# Mutational analysis of a nanobody designed against an acyl carrier protein

The starting design was a nanobody (VHH) modelled against an acyl carrier protein from Streptomycetaceae.

Target sequence: MIGEELQTVIRNQAPDLSEGRPLTADDKLLDLGIDSLGLVELIINIEESFSIVIPDEDMLADNFTSVGTVADLVERIKATSR

Starting nanobody: QVQLVETGGGLVQAGGSLRLSCVASGGGFHILRMGWFRQAPGKERDFVAGINILSGRTYYQDSVKGRFTISRDNAKNTVYLQMNSLKPEDTAVYYCKAIAIRIGADIGADSVWGRGTLVTVSS

Predicted structure:
């Protein structure tokens, strides 16, 4: 289950996504139209929305392939940042 | 390939000020973050200040808050560190760091360091 806050942040970076289409964990960021600049903006918006800082060592391709991997990353950082 | 060049280091008396500059050059990237780290003799490299390039949000080590200010000039791909009220314990080599996202189909990030600039604060 992808939290509503994260879904909102991702939808803002994917303007082509149909308004009623739900995001799933398997949705690829590239398929949503999130390219390199979109990723920069997504990371910034995630950090602002969740009041977290994504560590430099987590800036890996594997963490940003899908909605699910982004959700897992965010939850892990939230748990360690308290 | 991204390259970082620091300038502005030097010798200054305690209570004085210096302004460091870090210019990013090269093509094929979007810069996500830039920041300053410092390494005093016999110590590990420590975070000083950082800035998100698009949002302008800034971050500071507690010991420098109120004395140091990080800022950006996105047109020049440059960040600055204005260092005021300098103390001898601020003596260190100051390194610029950037997180750069490659332009292209593949998502990838690089951590890039400058060569450093020496700041010496005498009592």
């Amino acid at each position: 289950m992808i939290g509503e806050e994260l879904q909102t942040v991702i939808r803002n970076q994917a303007p082509d996504l149909s308004e009623g289409r739900p995001l799933t964990a398997d949705d690829k960021l590239l398929d949503l139209g999130i390219d390199s600049l979109g990723l920069v903006e997504l990371i910034i918006n995630i950090e602002e929305s969740f009041s977290i800082v994504i560590p430099d060592e987590d800036m890996l391709a594997d963490n940003f392939t899908s909605v699910g991997t982004v959700a897992d990353l965010v939850e892990r950082i939230k748990a360690t940042s308290r | 390939q991204v390259q970082l060049v620091e300038t502005g280091g030097g010798l200054v008396q305690a209570g004085g000020s210096l302004r460091l500059s870090c210019v990013a050059s090269g093509g094929g990237f979007h810069i996500l973050r830039m920041g300053w780290f410092r390494q005093a003799p016999g110590k590990e490299r420590d975070f000083v200040a950082g800035i998100n390039i698009l949002s302008g949000r800034t971050y500071y080590q507690d010991s420098v808050k109120g004395r140091f200010t990080i800022s950006r000039d996105n047109a020049k791909n440059t960040v600055y560190l204005q260092m005021n009220s300098l103390k001898p314990e601020d003596t260190a080599v100051y390194y610029c760091k950037a997180i750069a996202i490659r332009i292209g189909a593949d998502i990838g990030a690089d951590s890039v360091w400058g060569r450093g600039t020496l700041v010496t604060v005498s009592s």

With both chains numbered sequentially, the nanobody's CDR1 lay across the target helix spanning Ser36 to Glu48 and reached the stretch from Ile54 to Met59. CDR2 met target Val40, Ile44 and Val53, while CDR3 touched Ser36, Leu39, Val40, Asp56 and Met59.

All structures and binding outcomes here are predictions, unsupported by affinity measurements. Each variant carried nanobody mutations and was compared with the baseline, the best design up to that point.

## 1. R33D and S55G

Arg33 in CDR1 formed salt bridges with target Glu47 and Asp56 and hydrogen-bonded to the Ile54 backbone; Ser55 in CDR2 grazed target Ile44. Predicted binding was greatly reduced, and the complex could not be modelled confidently. Aspartate would probably be repelled by both acidic partners.

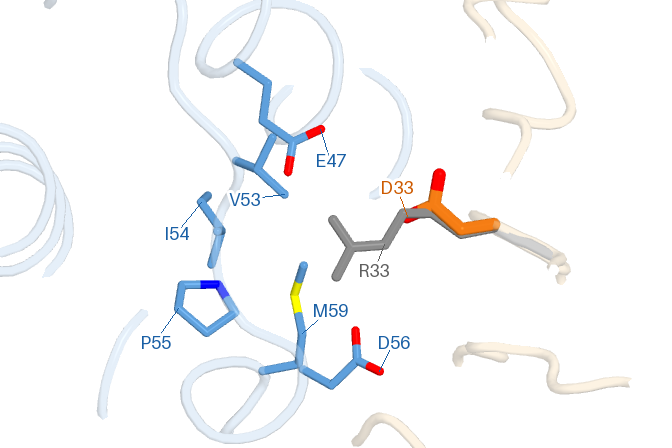
R33D laid onto the baseline pose near target Glu47, Ile54 and Asp56, with the old side chain gray, the new one orange and target residues blue. The close-ups each come from a single predicted structure, whose polar contacts are dashed; a bond that most other predictions lack is treated as absent in the text.

## 2. S55T and D106E

Ser55 brushed target Ile44, and Asp106 in CDR3 had no consistent partner. The prediction was essentially unchanged. Thr55 packed against Ile44 without evident benefit, while Glu106 remained unengaged.

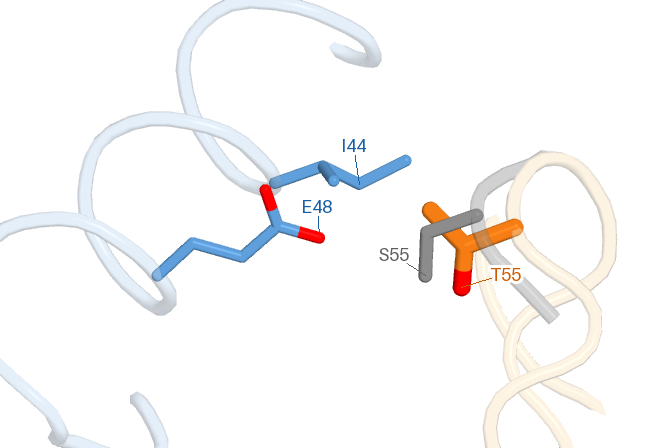
S55T beside target Ile44 and Glu48.

## 3. S55G and A105K

Ser55 and CDR3's Ala105 only skimmed target Ile44 and Leu30, respectively. This variant came out level in the prediction. Gly55 lost its contact and Lys105 stayed peripheral. The tolerance of S55G implicated R33D in variant 1.

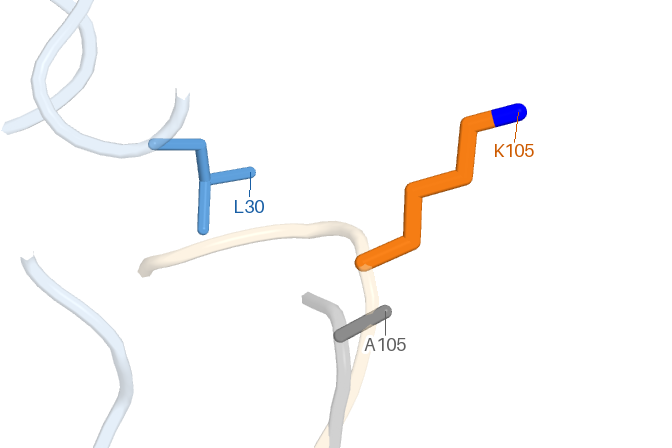
A105K beside target Leu30.

## 4. L32W and R33K

Leu32 in CDR1 packed against target Val40, Ile43, Ile44 and Met59, beside Arg33 and its salt bridges. Predicted binding was reduced, with no reliable pose. Tryptophan may have been too bulky, or lysine unable to reproduce arginine's multidirectional hydrogen bonding.

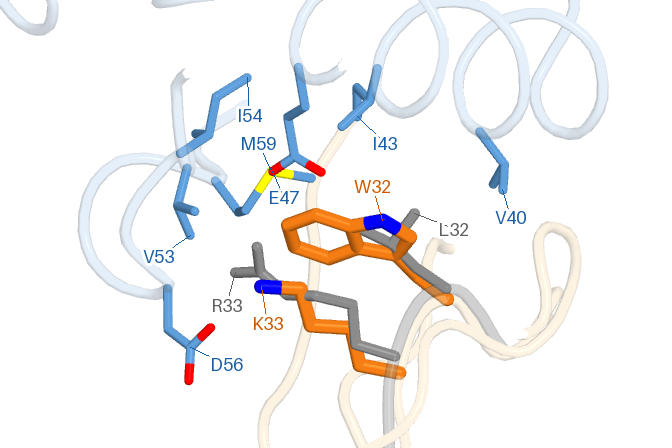
L32W and R33K among target Val40, Ile43, Glu47, Asp56 and Met59.

## 5. N52T and I103V

Asn52 in CDR2 lightly touched target Glu47, as CDR3's Ile103 did target Ser36. Predicted binding held steady. Thr52 rested on Ile44 and Val103 remained marginal, suggesting that these positions tolerated modest changes.

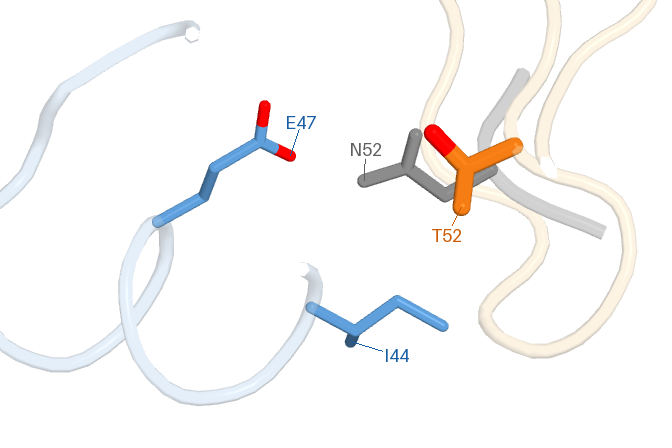
N52T near target Ile44 and Glu47.

## 6. R33K and I99M

Arg33 bridged target Glu47 and Asp56, while Ile99 in CDR3 lay against target Asp56 and Met59. The variant came out behind in the prediction, its placement uncertain. Retaining the positive charge apparently did not suffice, although flexible methionine may also have fitted poorly.

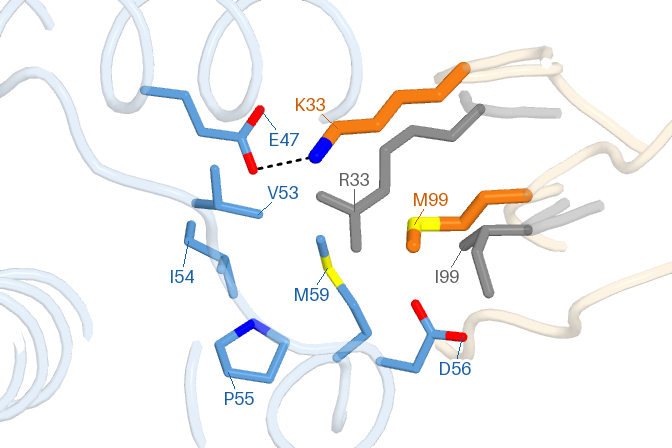
R33K and I99M near target Glu47, Asp56 and Met59.

## 7. R33L and I103Q

These mutations replaced Arg33, partner of both target carboxylates, and Ile103, which grazed target Ser36. Predicted binding fell sharply and no dependable pose emerged. Leucine offers neither charge nor side-chain hydrogen bonds, making it the likelier cause.

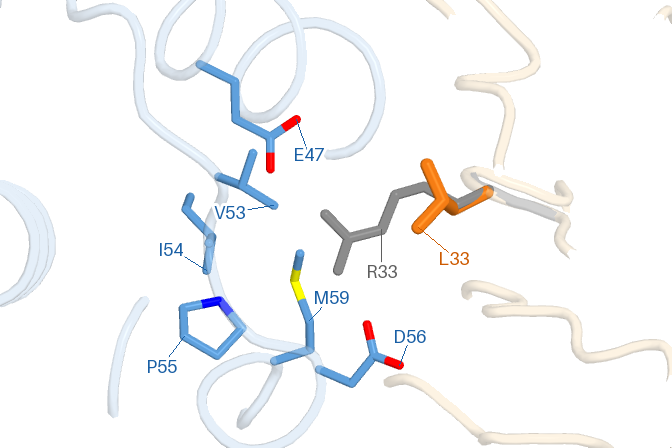
R33L laid onto the baseline pose near target Glu47, Ile54 and Asp56.

## 8. R33N and S55K

Arg33 held target Glu47, Asp56 and the Ile54 backbone, whereas Ser55 scarcely met target Ile44. The pair came out far behind in the prediction, without a trustworthy pose. Asparagine is polar but short and neutral, and probably could not link those partners.

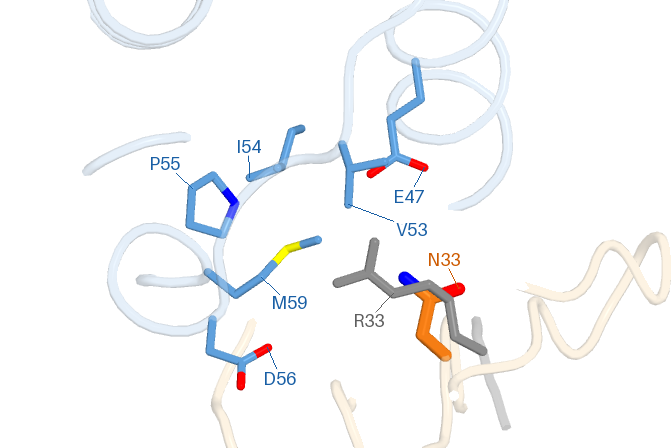
R33N near target Glu47, Ile54 and Asp56.

## 9. L54R and A109I

Leu54 in CDR2 packed against target Val40 and Ile44, and Ala109 in CDR3 against target Met59. Predicted binding was greatly improved, and this variant became the baseline.

Arg54 preserved the packing and added a salt bridge to target Glu41. Ile109 reached target Leu39, Met59, Ala61 and Phe64, and nanobody Asn52 gained a hydrogen bond to target Glu47. Arginine's long aliphatic stem plausibly suited a hydrophobic surface bordered by an acid, while isoleucine covered nonpolar surface beyond alanine's reach. Their individual contributions were not separated.

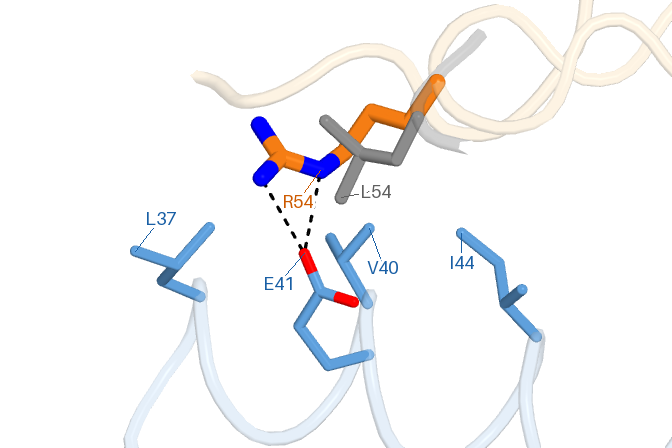
L54R beside target Leu37, Val40, Glu41 and Ile44.

## 10. R57S and K97L

Arg57 in CDR2 hydrogen-bonded to the target Ile52 backbone, and Lys97 in CDR3 formed a salt bridge with target Asp56. The variant came out behind in the prediction. Ser57 merely brushed target Glu48, and Leu97 touched Asp56 without pairing with its charge. A new hydrogen bond from nanobody Tyr59 to target Glu47 apparently did not offset these losses.

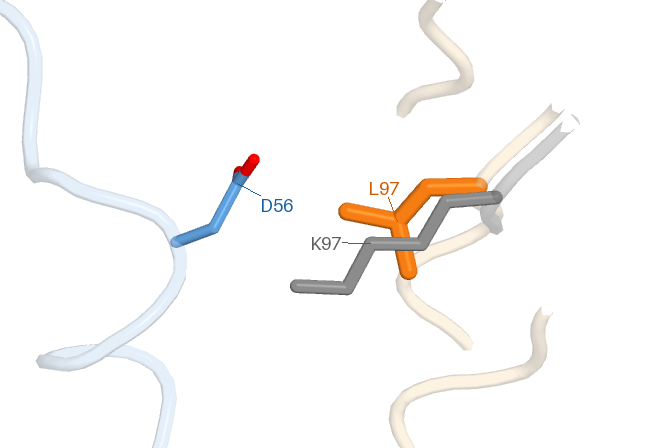
K97L beside target Asp56.

## 11. R33L and R57L

Arg33 engaged target Glu47, Asp56 and the Ile54 backbone; Arg57 engaged the target Ile52 backbone. Predicted binding dropped steeply, leaving the pose unresolved. Leucine side chains could supply none of these polar interactions, a likely explanation.

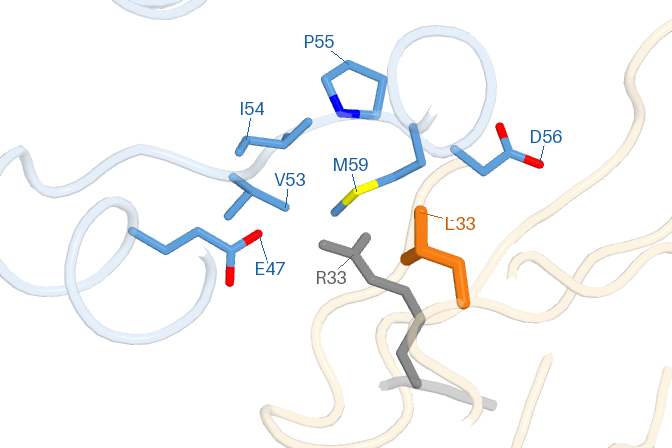
R33L near target Glu47, Ile54 and Asp56.

## 12. L32Y and N52T

In the baseline, Leu32 lay against target Ile43, Ile44 and Met59, and Asn52 hydrogen-bonded to target Glu47. The variant came out ahead in the prediction and became the baseline, carrying L54R and A109I with it.

Tyr32 kept leucine's contacts, added target Val40 and took over hydrogen bonding to Glu47, while Thr52 packed against Ile44. Nanobody His30 gained a hydrogen bond to target Ser36, and Ile109 exchanged target Leu39 for Leu60. Tyrosine's ring and hydroxyl seemed suited to a nonpolar patch with an acidic rim. N52T had appeared neutral in variant 5, pointing toward L32Y, but the different background left this uncertain.

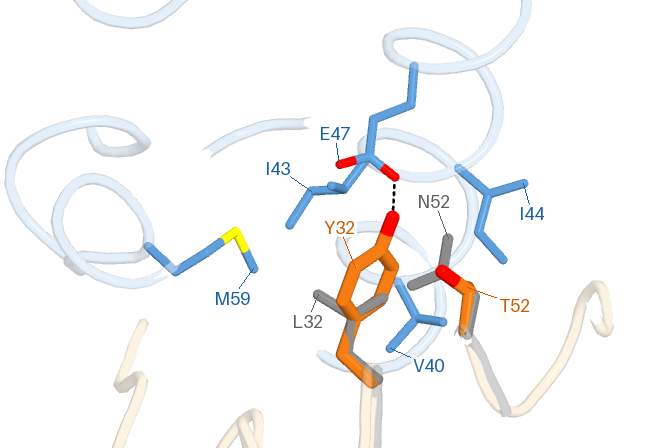
L32Y and N52T among target Val40, Ile43, Ile44, Glu47 and Met59.

## 13. R33H and I99T

Arg33 paired with target Glu47 and Asp56, and Ile99 rested on target Asp56 and Met59. A large reduction in predicted binding followed, with no confident placement. Histidine, shorter and mostly neutral, probably could not bridge the acids; threonine also offered less nonpolar surface.

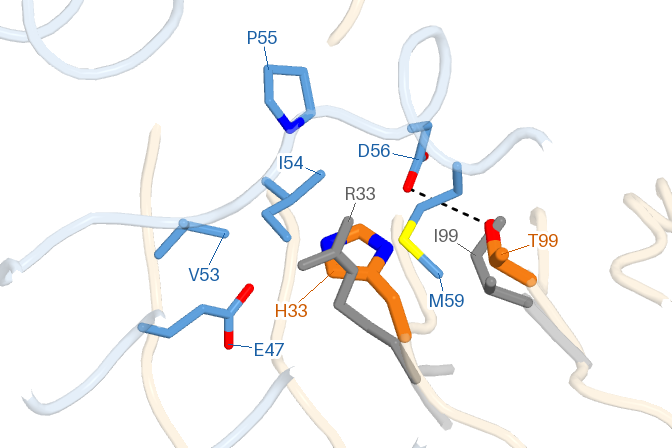
R33H and I99T near target Glu47, Asp56 and Met59.

## 14. I99F and I109L

Ile99 contacted target Asp56 and Met59, while Ile109 covered target Met59, Leu60, Ala61 and Phe64. This combination came out far behind in the prediction and lacked a reliable pose. Both replacements were hydrophobic, so shape may have mattered, through either phenylalanine's bulk or leucine's different branching.

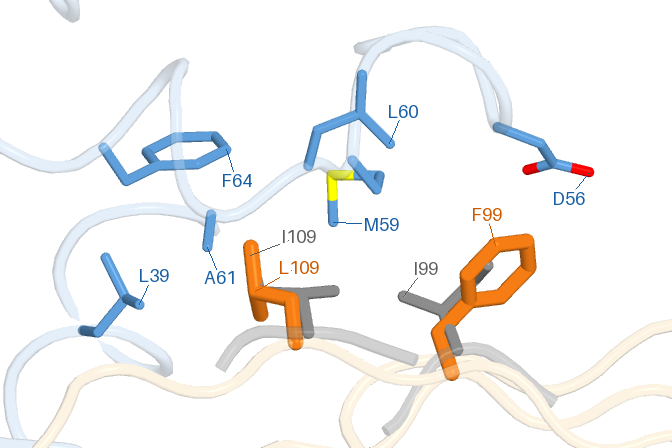
I99F and I109L near target Asp56, Met59, Leu60, Ala61 and Phe64.

## 15. I101V and G108V

In CDR3, Ile101 packed against target Ser36, Leu39 and Val40, and Gly108 skirted target Ala61. Predicted binding was about the same. Val101 retained Leu39 and Val40; Val108 found no lasting partner. Nanobody His30 lost its Ser36 hydrogen bond and, like Tyr32, its Val40 contact. Perhaps in compensation, nanobody Ile103 gained packing against target Ile34 and Asp35 and a backbone hydrogen bond to Ser36.

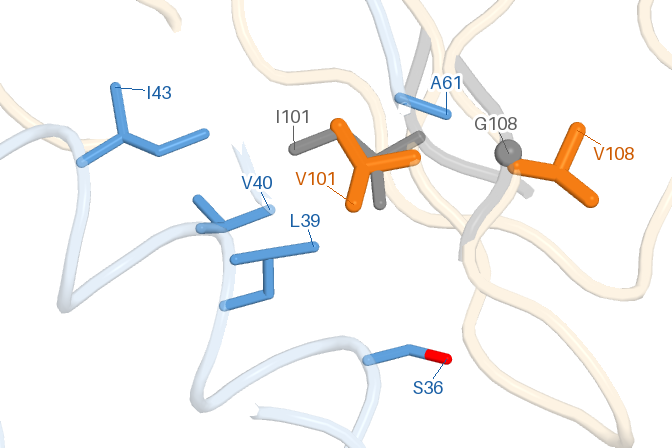
I101V and G108V near target Ser36, Leu39, Val40 and Ala61.

## 16. H30K and R33T

His30 in CDR1 hydrogen-bonded to target Ser36 and packed against Leu37 and Val40; Arg33 bridged target Glu47 and Asp56. Predicted binding was much reduced, and the pose was indeterminate. Threonine's inability to form salt bridges could explain this, leaving the effect of Lys30 unknown.

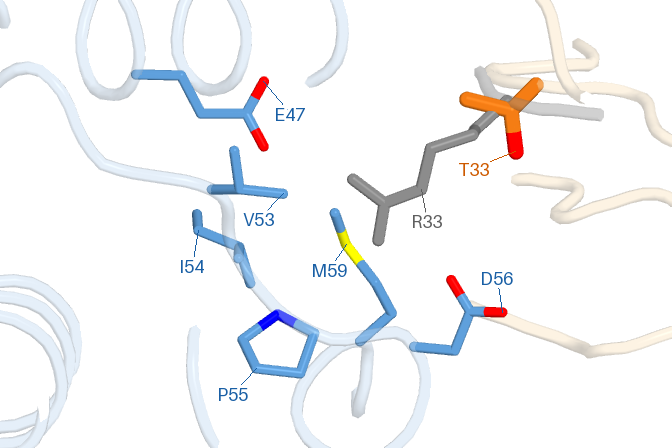
R33T near target Glu47, Ile54 and Asp56.

## 17. Y59W and I101W

Tyr59 in CDR2 rested on target Val53, and Ile101 on target Ser36, Leu39 and Val40. The prediction placed this variant far behind. Trp59 made no persistent contact, while Trp101 touched Leu39, Val40 and Ile43. Nanobody Ile107 gained target Leu39, but His30 lost its hold on Ser36 and Val40. The larger rings may have disturbed the surrounding fit.

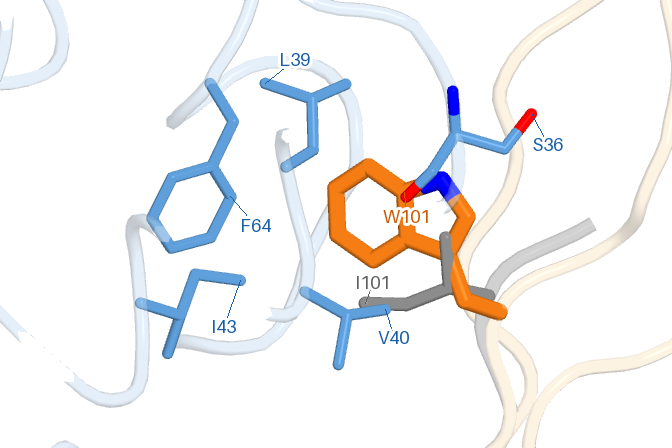
I101W among target Ser36, Leu39, Val40, Ile43 and Phe64.

## 18. R33K and R57Y

Arg33 linked target Glu47, Asp56 and the Ile54 backbone, and Arg57 bonded to the target Ile52 backbone. Predicted binding was markedly reduced. Lys33 kept Asp56 and Ile54 but lost Glu47, while Tyr57 traded its hydrogen bond for packing against target Val53. Nanobody Tyr32 lost target Val40 and Ile44, although Ile107 gained Leu39. Lysine's single amino group apparently could not serve both acids.

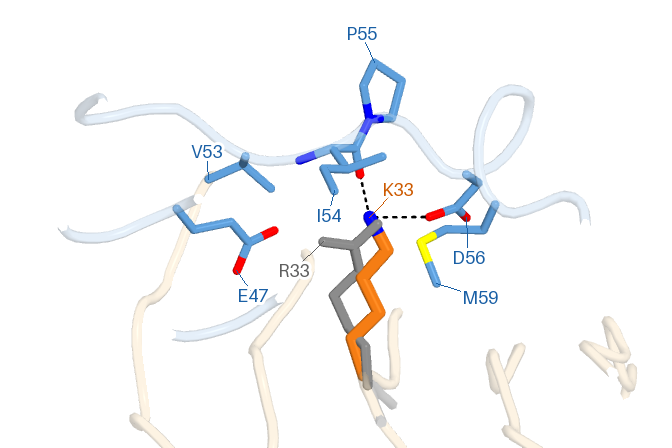
R33K near target Glu47, Ile54 and Asp56.

## Best design and target preferences

Variant 12 was the best overall. With L32Y, N52T, L54R and A109I, it came out far ahead of the start in the prediction and had a confidently modelled interface.

Final nanobody: QVQLVETGGGLVQAGGSLRLSCVASGGGFHIYRMGWFRQAPGKERDFVAGITIRSGRTYYQDSVKGRFTISRDNAKNTVYLQMNSLKPEDTAVYYCKAIAIRIGADIGIDSVWGRGTLVTVSS

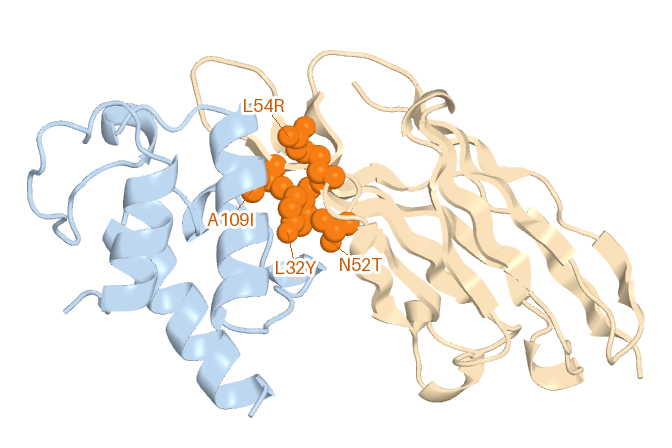
The final complex, with the target pale blue, the nanobody pale orange and side chains differing from the start as orange spheres.

The predictions favored basic and hydrogen-bonding side chains around a closely fitted hydrophobic center. The clearest preference was for nanobody Arg33 between target Glu47 and Asp56: every variant replacing it fell behind, even with lysine, although each carried a second mutation. Nanobody Arg54, Arg57 and Lys97 supplied further polar links to target Glu41, the Ile52 backbone and Asp56, respectively.

At the center, the favored design used Tyr32 to cover target Val40, Ile43, Ile44 and Met59 while bonding to Glu47, flanked by His30 at target Ser36 and Thr52 at Ile44. Branched aliphatic residues at nanobody positions 99, 101 and 109 covered the nonpolar surface from target Leu39 to Met59 and Phe64. The changes tried at peripheral positions 105, 106 and 108 offered little. The predictions argued against removing the basic residues and, less conclusively, against tryptophan at 32, 59 or 101 and phenylalanine at 99.